User: How does this nanobody sit on its target, the protein with UniProt accession O67189?

Target: METTIFQFQKTFFTKPPKERVFVLHGEEQYLIRTFLSKLKEKYGENYTVLWGDEISEEEFYTALSETSIFGGSKEKAVVIYNFGDFLKKLGRKKKEKERLIKVLRNVKSNYVFIVYDAKLQKQELSSEPLKSVASFGGIVVANRLSKERIKQLVLKKFKEKGINVENDALEYLLQLTGYNLMELKLEVEKLIDYASEKKILTLDEVKRVAFSVSENVNVFEFVDLLLLKDYEKALKVLDSLISFGIHPLQIMKILSSYALKLYTLKRLEEKGEDLNKAMESVGIKNNFLKMKFKSYLKANSKEDLKNLILSLQRIDAFSKLYFQDTVQLLRDFLTSRLEREVVKNTSHGG

Starting nanobody: QVQLQESGGGLVQPGGSLRLSCAASGFTFSSYDMSWVRQAPGEGREWVSSISDSGGYTYYADSVKGRFTIARDNVKNTLYLLMDSLKSDDTAVYYCAKEDFEWDYSGYFDYWGQGTQVTVSS

Folding the sequences together gives this model.
């Protein structure tokens, strides 16, 4: 079947379809992220993530068939990232693709979500195994929302909090974020907090609160220090950022973006790709930034970066699910890393 | 102000047909997914059908699949529901609903029409 993410969410969480294997793709990645967040909330410990570039063929097929021993006959949700890289590992042999298609077709107990970070082209969707998945499973597209729809969503969020936003303030916010839903969510939440007592937002207030260029420069210094493992200085810069009123989620956004890019670069290096070309493929074209990222790659192993990404995901989840202070979670993370570095240096004479 | 006005309901015999219309105003109609939702006497609201903003995707509840057809005219800002092979179980008030989403919850309907009564009786 083929459907939109909106329609899929309405049916999956109330009366799920018979199909067990789904491809999620599209330009509006925020909507995919939102669906997966609800999926994780529903399945809890039965929510499993597979990285197609890291998992063996045997582990992949085992994960597709394995059921949870917790909660009796409770099914799992298996989420697969980097599926294209898994396909490259299988090679070009028709028999290997046919085996993969057969395994996917016979998924009975679990739900499987193959997640792409972009909109797939028609030729990609017409190629095996995705062509067969469209037949026995589903293709779920997250199309870009219209600018008018995004504008009305933002207005609705302010209205729900009783906040009157001046039209020029709203238009400025939309243009500056480029109508990006992930950025808009962060900025709108900051502005709601700012205007919680006044109940009005002017253009000057949005310009001051939403996008301070000087605070953004300081965020990049924090990320630099953290990635070079200078945790003591990173803690000091974090405290400065918070005292200047930098939203903690903005810090998390930039750090997560860098960590994911670095992890991707490690993966591409393992495949023998030229590092300069790999950096350009993840949007790092400036020679100064290339030099900085080379330093980050030298300071961090692939496992370090994977553990960093997982820690950031945990901090984000605890902030949302348990209403814990994101700043304190970041401090605890950095303090724990600093303590490990002190012990490590003392033990090695360092 | 968002306004949704349903029309075209009425009394019909089993196996009959009806065409519902919904005139939309106060928003950019072509930017939103639209739905039909029905409510039988003493029952909760039941989703019937949805159509994407462009009209490229249509969706149906199992109870109406193959009998009902959703359509939209983005020039006239009008939503349609063509109902064929009507059954007594289709007796309900039919509402036109504008779809939207929330940051943390999708599939939310934010505006509803007044409804139009469909009665299927022998």
């Amino acid at each position: 079947m083929e459907t939109t993410i909106f329609q899929f969410q309405k049916t999956f969480f109330t009366k799920p379809p018979k199909e067990r294997v789904f491809v999620l793709h599209g330009e509006e990645q925020y909507l995919i992220r939102t669906f997966l967040s609800k999926l994780k909330e529903k399945y809890g410990e039965n929510y499993t993530v597979l990285w197609g570039d890291e998992i063996s063929e045997e582990e992949f097929y085992t994960a597709l068939s394995e059921t949870s021993i917790f909660g009796g006959s409770k099914e799992k949700a298996v989420v697969i990232y980097n599926f294209g890289d898994f396909l490259k590992k299988l090679g070009r042999k028709k028999k290997e693709k046919e085996r993969l298609i057969k395994v996917l077709r016979n998924v009975k107990s679990n739900y499987v979500f193959i997640v792409y970070d972009a909109k797939l082209q028609k030729q990609e969707l017409s190629s095996e195994p995705l062509k067969s998945v469209a037949s026995f499973g589903g293709i779920v597209v997250a199309n870009r929302l219209s600018k008018e729809r995004i504008k009305q969503l933002v207005l609705k969020k302010f209205k729900e909090k009783g906040i009157n936003v001046e039209n020029d303030a709203l238009e400025y916010l939309l243009q500056l974020t480029g109508y990006n839903l992930m950025e808009l969510k962060l900025e709108v939440e900051k502005l709601i907090d700012y205007a919680s007592e006044k109940k009005i937002l002017t253009l000057d207030e949005v310009k001051r609160v939403a996008f301070s260029v000087s605070e953004n420069v300081n965020v990049f210094e924090f990320v630099d220090l953290l990635l070079l493992k200078d945790y003591e200085k990173a803690l000091k810069v974090l405290d400065s950022l918070i005292s200047f009123g930098i939203h903690p989620l903005q810090i998390m956004k930039i750090l997560s973006s860098y960590a994911l890019k670095l992890y991707t670069l490690k993966r591409l290096e393992e495949k023998g790709e030229d590092l300069n070309k790999a950096m350009e493929s993840v949007g790092i074209k400036n020679n100064f930034l290339k030099m900085k990222f080379k330093s980050y790659l030298k300071a961090n192993s692939k496992e370090d970066l994977k553990n960093l990404i997982l820690s950031l995901q945990r901090i984000d989840a605890f902030s949302k699910l348990y209403f814990q202070d994101t700043v304190q979670l970041l401090r605890d993370f950095l303090t724990s890393r600093l303590e490990r570095e002190v012990v490590k240096n003392t033990s090695h004479g360092g | 102000q968002v306004q949704l006005q349903e029309s075209g309901g009425g009394l019909v015999q089993p196996g009959g047909s009806l065409r519902l219309s919904c005139a939309a105003s106060g928003f950019t109609f072509s930017s939103y997914d639209m739905s039909w939702v029905r409510q039988a006497p003493g029952e909760g609201r039941e989703w019937v059908s949805s159509i994407s903003d462009s009209g490229g995707y249509t969706y149906y509840a199992d109870s109406v699949k193959g009998r009902f057809t959703i359509a939209r005219d983005n020039v006239k800002n009008t939503l349609y529901l063509l109902m064929d092979s009507l059954k007594s179980d289709d007796t309900a008030v039919y509402y036109c609903a504008k779809e939207d989403f929330e940051w943390d919850y999708s599939g939310y309907f934010d505006y509803w029409g007044q409804g139009t009564q469909v009665t299927v009786s022998s």

Advisor: It has no reliably predicted placement, so no contacts can be assigned. All structures and binding outcomes here come from computation, not measurement. Residues are numbered sequentially along each chain, without an antibody scheme.

User: What does S31D/Y59S/S106E do?

Advisor: It changes one residue in each binding loop, CDR1, CDR2 and CDR3, none with an established partner. Predicted binding stays just as poor. With two more acids and one fewer ring, the nanobody remains unplaced, and the starting design stays the baseline.

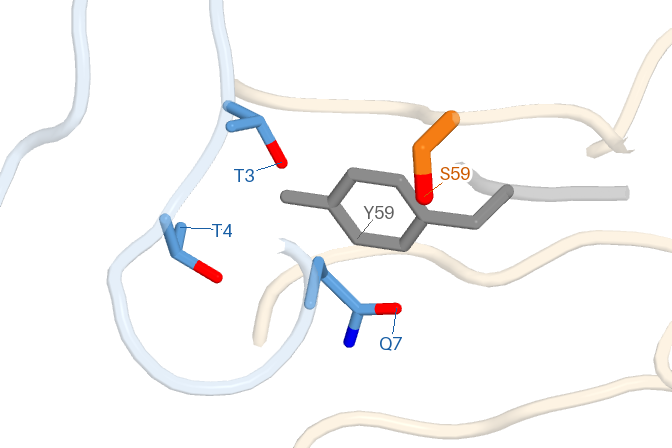
Y59S is shown with target Thr3, Thr4 and Gln7, with the old side chain gray, the new one orange and target residues blue. In every panel, a dashed line is a polar contact in that particular model; some don't hold up in repeat predictions, and the text doesn't count them.

User: And D33E/D104E/G107S?

Advisor: This lengthens acids in CDR1 and CDR3 and replaces a flexible CDR3 glycine, again with no known contacts at stake. Expected affinity is unchanged. No dependable pose emerges, so the mutations are dropped.

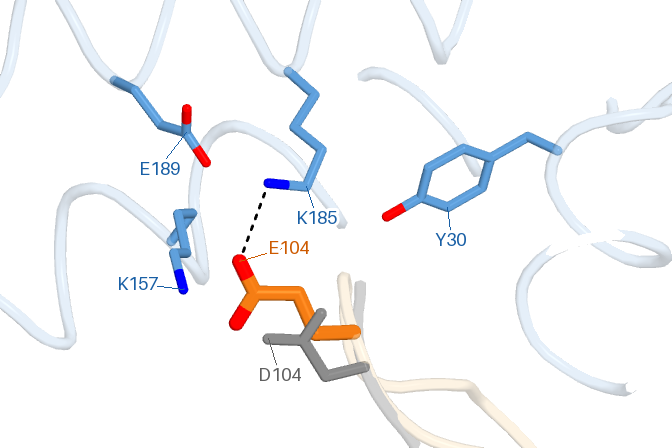
D104E is shown with target Tyr30, Lys157, Lys185 and Glu189.

User: What about F101Y alone?

Advisor: It adds a hydroxyl to CDR3's Phe101, whose partners are undefined. The modelled interaction is no stronger or weaker. Placement stays uncertain, and the baseline stands.

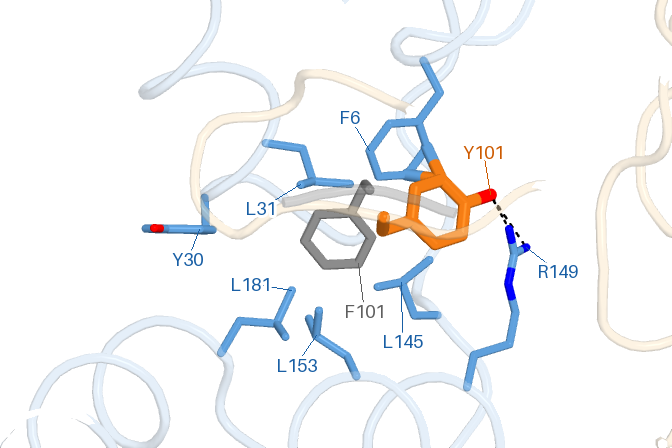
F101Y is shown with target Phe6, Leu31, Leu145 and Arg149.

User: And as part of F101Y/E102P/Y108A?

Advisor: The unplaced CDR3 also trades an acid for a rigid proline and a tyrosine for a small alanine. The mutant is predicted to fare as poorly as the baseline. It finds no clear site either and is set aside.

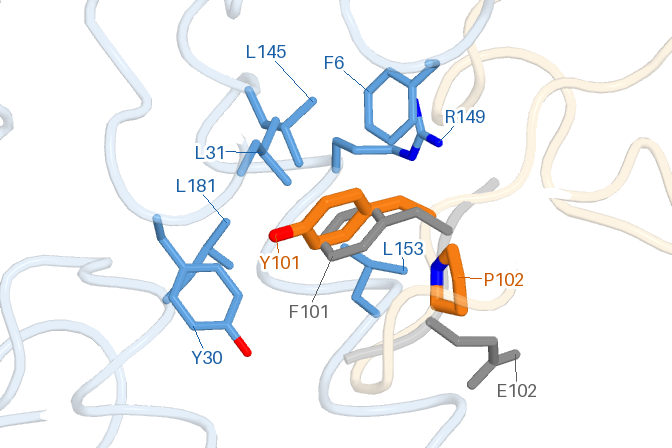
F101Y/E102P is shown with target Phe6, Tyr30, Arg149 and Leu153.

User: What happens with Y105F?

Advisor: This removes the hydroxyl from CDR3's Tyr105, which has no assignable contacts. It is expected to enhance affinity greatly and becomes the baseline. The nanobody now has a definite pose: its Phe105 nestles against target Phe6, Tyr30, Leu31, Thr34 and Leu181, with a backbone hydrogen bond to target Gln9. This largely nonpolar pocket probably disfavors a hydroxyl, which would have to shed water on burial.

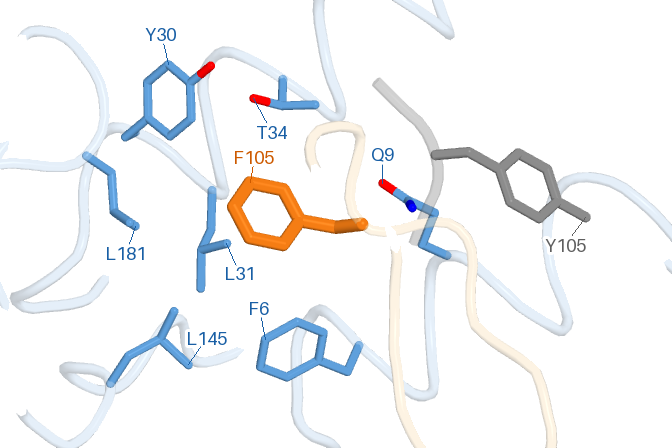
Y105F is shown with target Phe6, Tyr30, Leu31, Thr34 and Leu181.

User: How does D100L/F101Y/E102Y/Y108W compare?

Advisor: In the baseline's CDR3, Asp100 forms salt bridges with target Arg149 and Lys156. Phe101 rests against target Phe6, Leu145, Arg149 and Leu153, with a backbone hydrogen bond to Lys156. The nanobody's Tyr108 bonds to that same lysine, and its Glu102 lies near the like-charged target Glu160.

The mutant is predicted to be severely damaging and is discarded. Its pose becomes unreliable. Losing the salt bridges while adding bulk may be responsible, but no single mutation can be blamed.

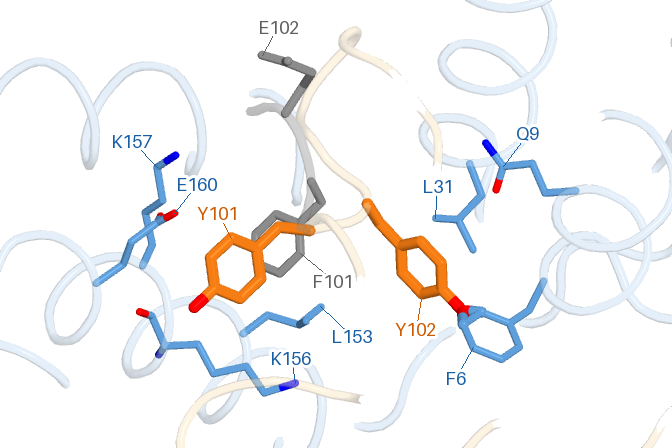
F101Y/E102Y is shown with target Phe6, Lys156 and Glu160, with the old binder overlaid on the new pose.

User: What about F101H/E102D/Y108D?

Advisor: This alters the same packed Phe101, the Glu102 near target Glu160, and the Tyr108 bonded to target Lys156. The modelled interaction gets weaker, so the baseline holds. No trustworthy placement remains, perhaps because histidine suits the nonpolar patch less well and the short Asp108 cannot stand in for tyrosine.

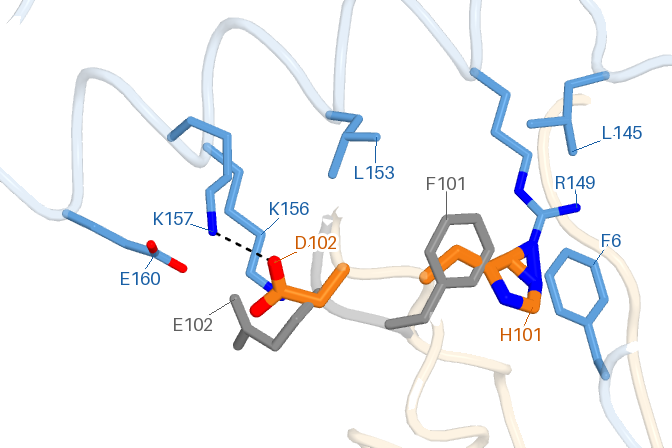
F101H/E102D is shown with target Phe6, Leu145, Leu153 and Glu160.

User: And S50Y/Y57S/F101Y/E102D/Y111H?

Advisor: In CDR2, Ser50 grazes target Gln7 and Lys10, while Tyr57 lies against target Glu2, Thr3, Thr4 and Val141, hydrogen bonding to Glu2. In CDR3, Phe101 and Glu102 sit as before, and Tyr111 has no lasting contact.

The combination is predicted to be highly advantageous, and all five mutations enter the baseline. The pose shifts. Tyr50 leans on target Thr4 and hydrogen bonds to target Asn143, which Ser57 only brushes. Tyr101 contacts target Phe6, Leu31, Leu145 and Arg149, Asp102 skims target Leu153, and His111 stays unengaged. CDR1 rearranges too, with Asp33 gaining a salt bridge to target Arg149 and Ser31 replacing Thr28 against target Glu148. Relocating the CDR2 ring may allow a better fit, though its contribution is not isolated.

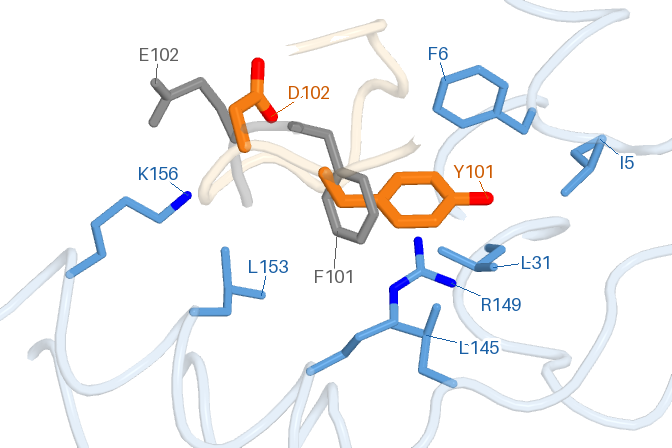
F101Y/E102D is shown with target Phe6, Leu31, Arg149 and Leu153.

User: What does D33W/Y50S do?

Advisor: It replaces the acid paired with target Arg149 and the tyrosine meeting target Thr4 and Asn143. This is expected to reduce affinity sharply, and neither mutation is kept. The nanobody no longer docks convincingly, plausibly because two loops lose an anchor together.

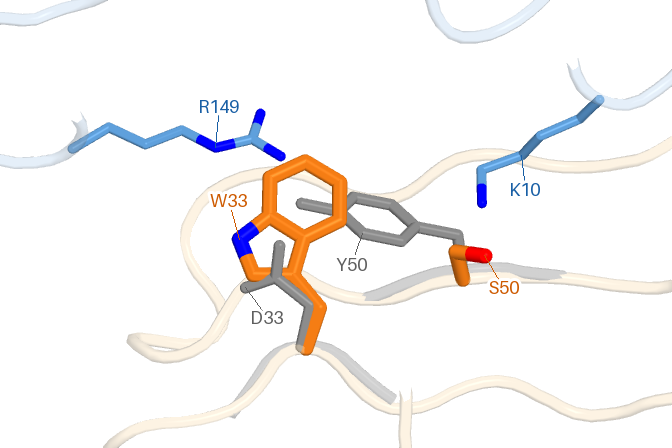
D33W/Y50S is shown with target Lys10 and Arg149, with the old binder overlaid on the new pose.

User: And Y50S/S57H?

Advisor: The same Tyr50 changes, along with Ser57 at the edge of target Asn143. The modelled interaction gets much weaker, leaving the baseline in place. The pose is again uncertain, suggesting that a histidine at 57 cannot compensate for the missing tyrosine.

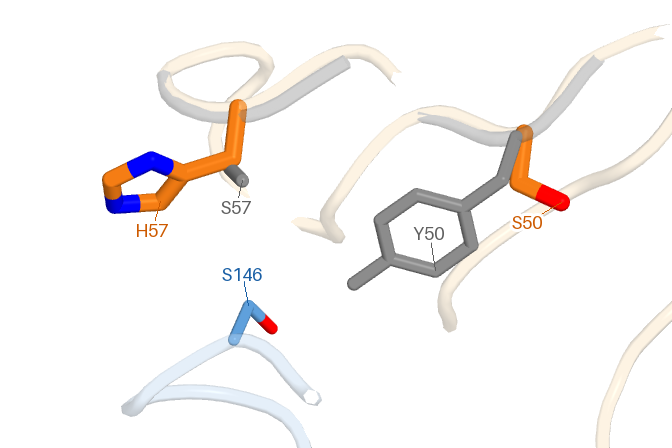
Y50S/S57H is shown with target Ser146, with the old binder overlaid on the new pose.

User: How about E99W?

Advisor: CDR3's Glu99 lies against target Phe6. Tryptophan here is predicted to be very damaging and is rejected. This mutation alone leaves the nanobody without a clear placement. Although an aromatic neighbor might seem inviting, the large indole probably lacks room.

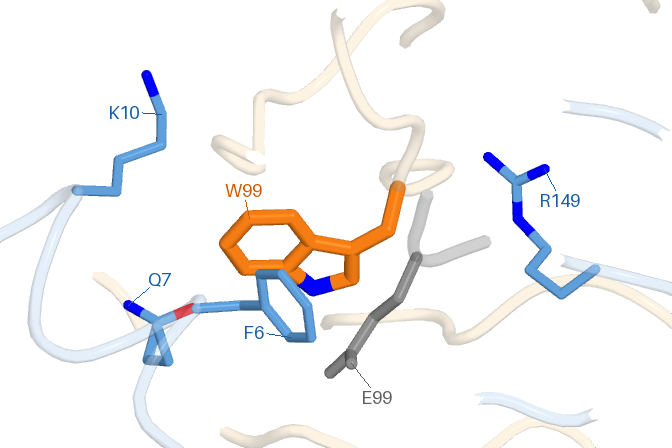
E99W is shown with target Phe6, Gln7, Lys10 and Arg149.

User: What happens with Y50S/D53Y?

Advisor: In CDR2, Tyr50 meets target Thr4 and Asn143, while Asp53 just reaches target Ser146. Expected affinity falls steeply, so the baseline stays. In a shifted pose, Ser50 hydrogen bonds to target Lys10 and Tyr53 rests on target Gln152. Other contacts form, but CDR1's Ser31 and Tyr32 lose interactions with target Ser146, Glu148 and Arg149. Every mutant reverting Tyr50 fares badly, which suggests it matters, though each carries a second mutation.

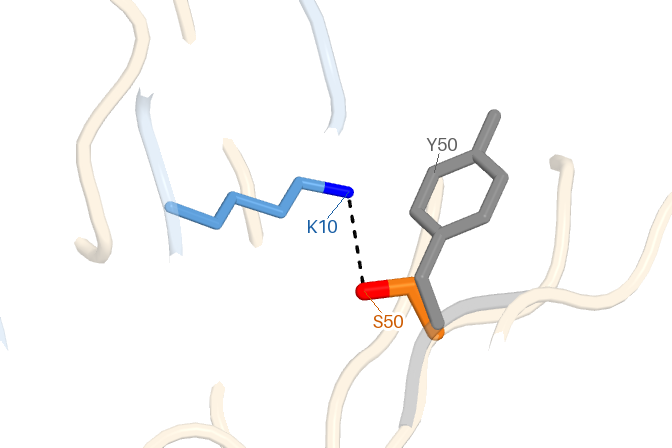
Y50S is shown with target Lys10, with the old binder overlaid on the new pose.

User: And S57E/S106T?

Advisor: Ser57 lightly contacts target Asn143, and CDR3's Ser106 hydrogen bonds to target Lys38. The pair is expected to reduce affinity and is not retained. Yet Glu57 gains a salt bridge to target Lys119 and a hydrogen bond to Asn143, while Thr106 keeps the Lys38 bond and touches target Gln9. Losses elsewhere, including Tyr50's bond to target Asn143, may offset this, but the contacts do not clearly explain the result.

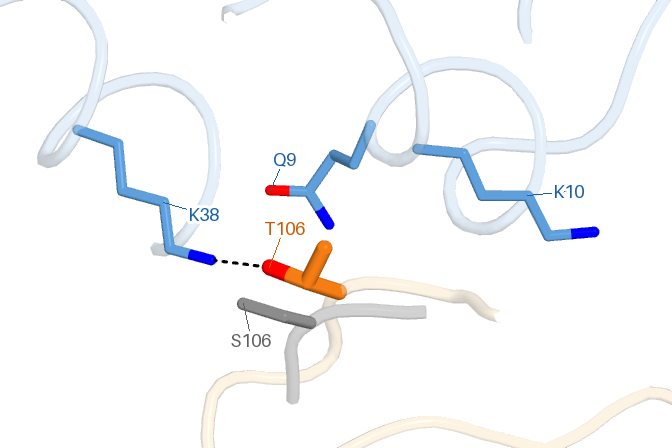
S106T is shown with target Gln9, Lys10 and Lys38.

User: What does D100E/D104E do?

Advisor: It lengthens two CDR3 acids by one carbon each. Asp100 now only skirts target Phe6, Arg149 and Lys156, while Asp104 forms a salt bridge with target Lys185. The modelled interaction gets stronger, making this the baseline. Glu100 forms a salt bridge with target Arg149, and Glu104 keeps its partner despite approaching the negative target Glu189. Extra reach at 100 is a plausible explanation, although the two mutations are not tested apart.

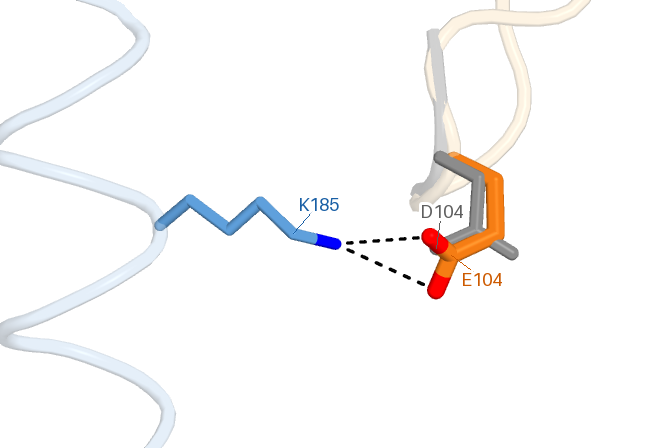
D104E is shown with target Lys185.

User: Which design is best overall?

Advisor: The one carrying S50Y/Y57S/D100E/F101Y/E102D/D104E/Y105F/Y111H, which has a confidently modelled interface and far better predicted binding than the start.

Its sequence: QVQLQESGGGLVQPGGSLRLSCAASGFTFSSYDMSWVRQAPGEGREWVSYISDSGGSTYYADSVKGRFTIARDNVKNTLYLLMDSLKSDDTAVYYCAKEEYDWEFSGYFDHWGQGTQVTVSS

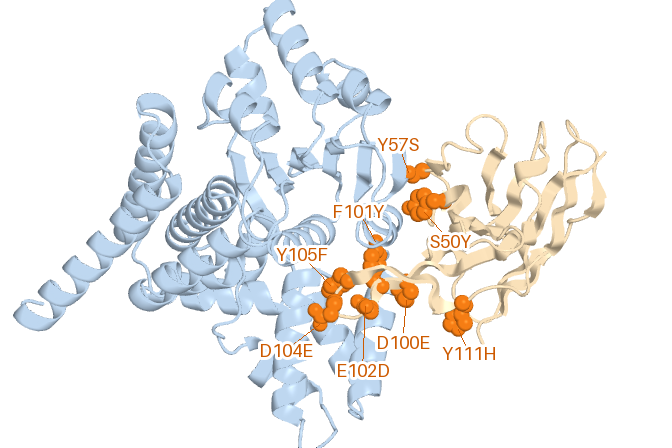
The whole final complex is shown with the target pale blue, the binder pale orange and side chains that differ from the start as orange spheres.

User: So what does this target want from a binder?

Advisor: The predictions favor an aromatic CDR3 against the target's helices. The clearest preference is phenylalanine over tyrosine at 105, beside target Tyr30, Leu31 and Leu181. Tyr101 covers target Phe6 and Leu145, while Trp103, never varied, lies against target Leu153, Val154 and Val188.

Around those rings, they favor acids that reach positive partners: Asp33 and Glu100 for target Arg149, and Glu104 for target Lys185. Tyr50 appears to anchor CDR2 at target Thr4 and Asn143, and the hydroxyls of Ser106 and Tyr108 suit target Lys38 and Lys156.

They argue against tryptophan at 99 and, less directly, against combinations that remove Tyr50, Tyr108 or the acids at 33 and 100. An added salt bridge does not guarantee better predicted affinity when established contacts are lost alongside it.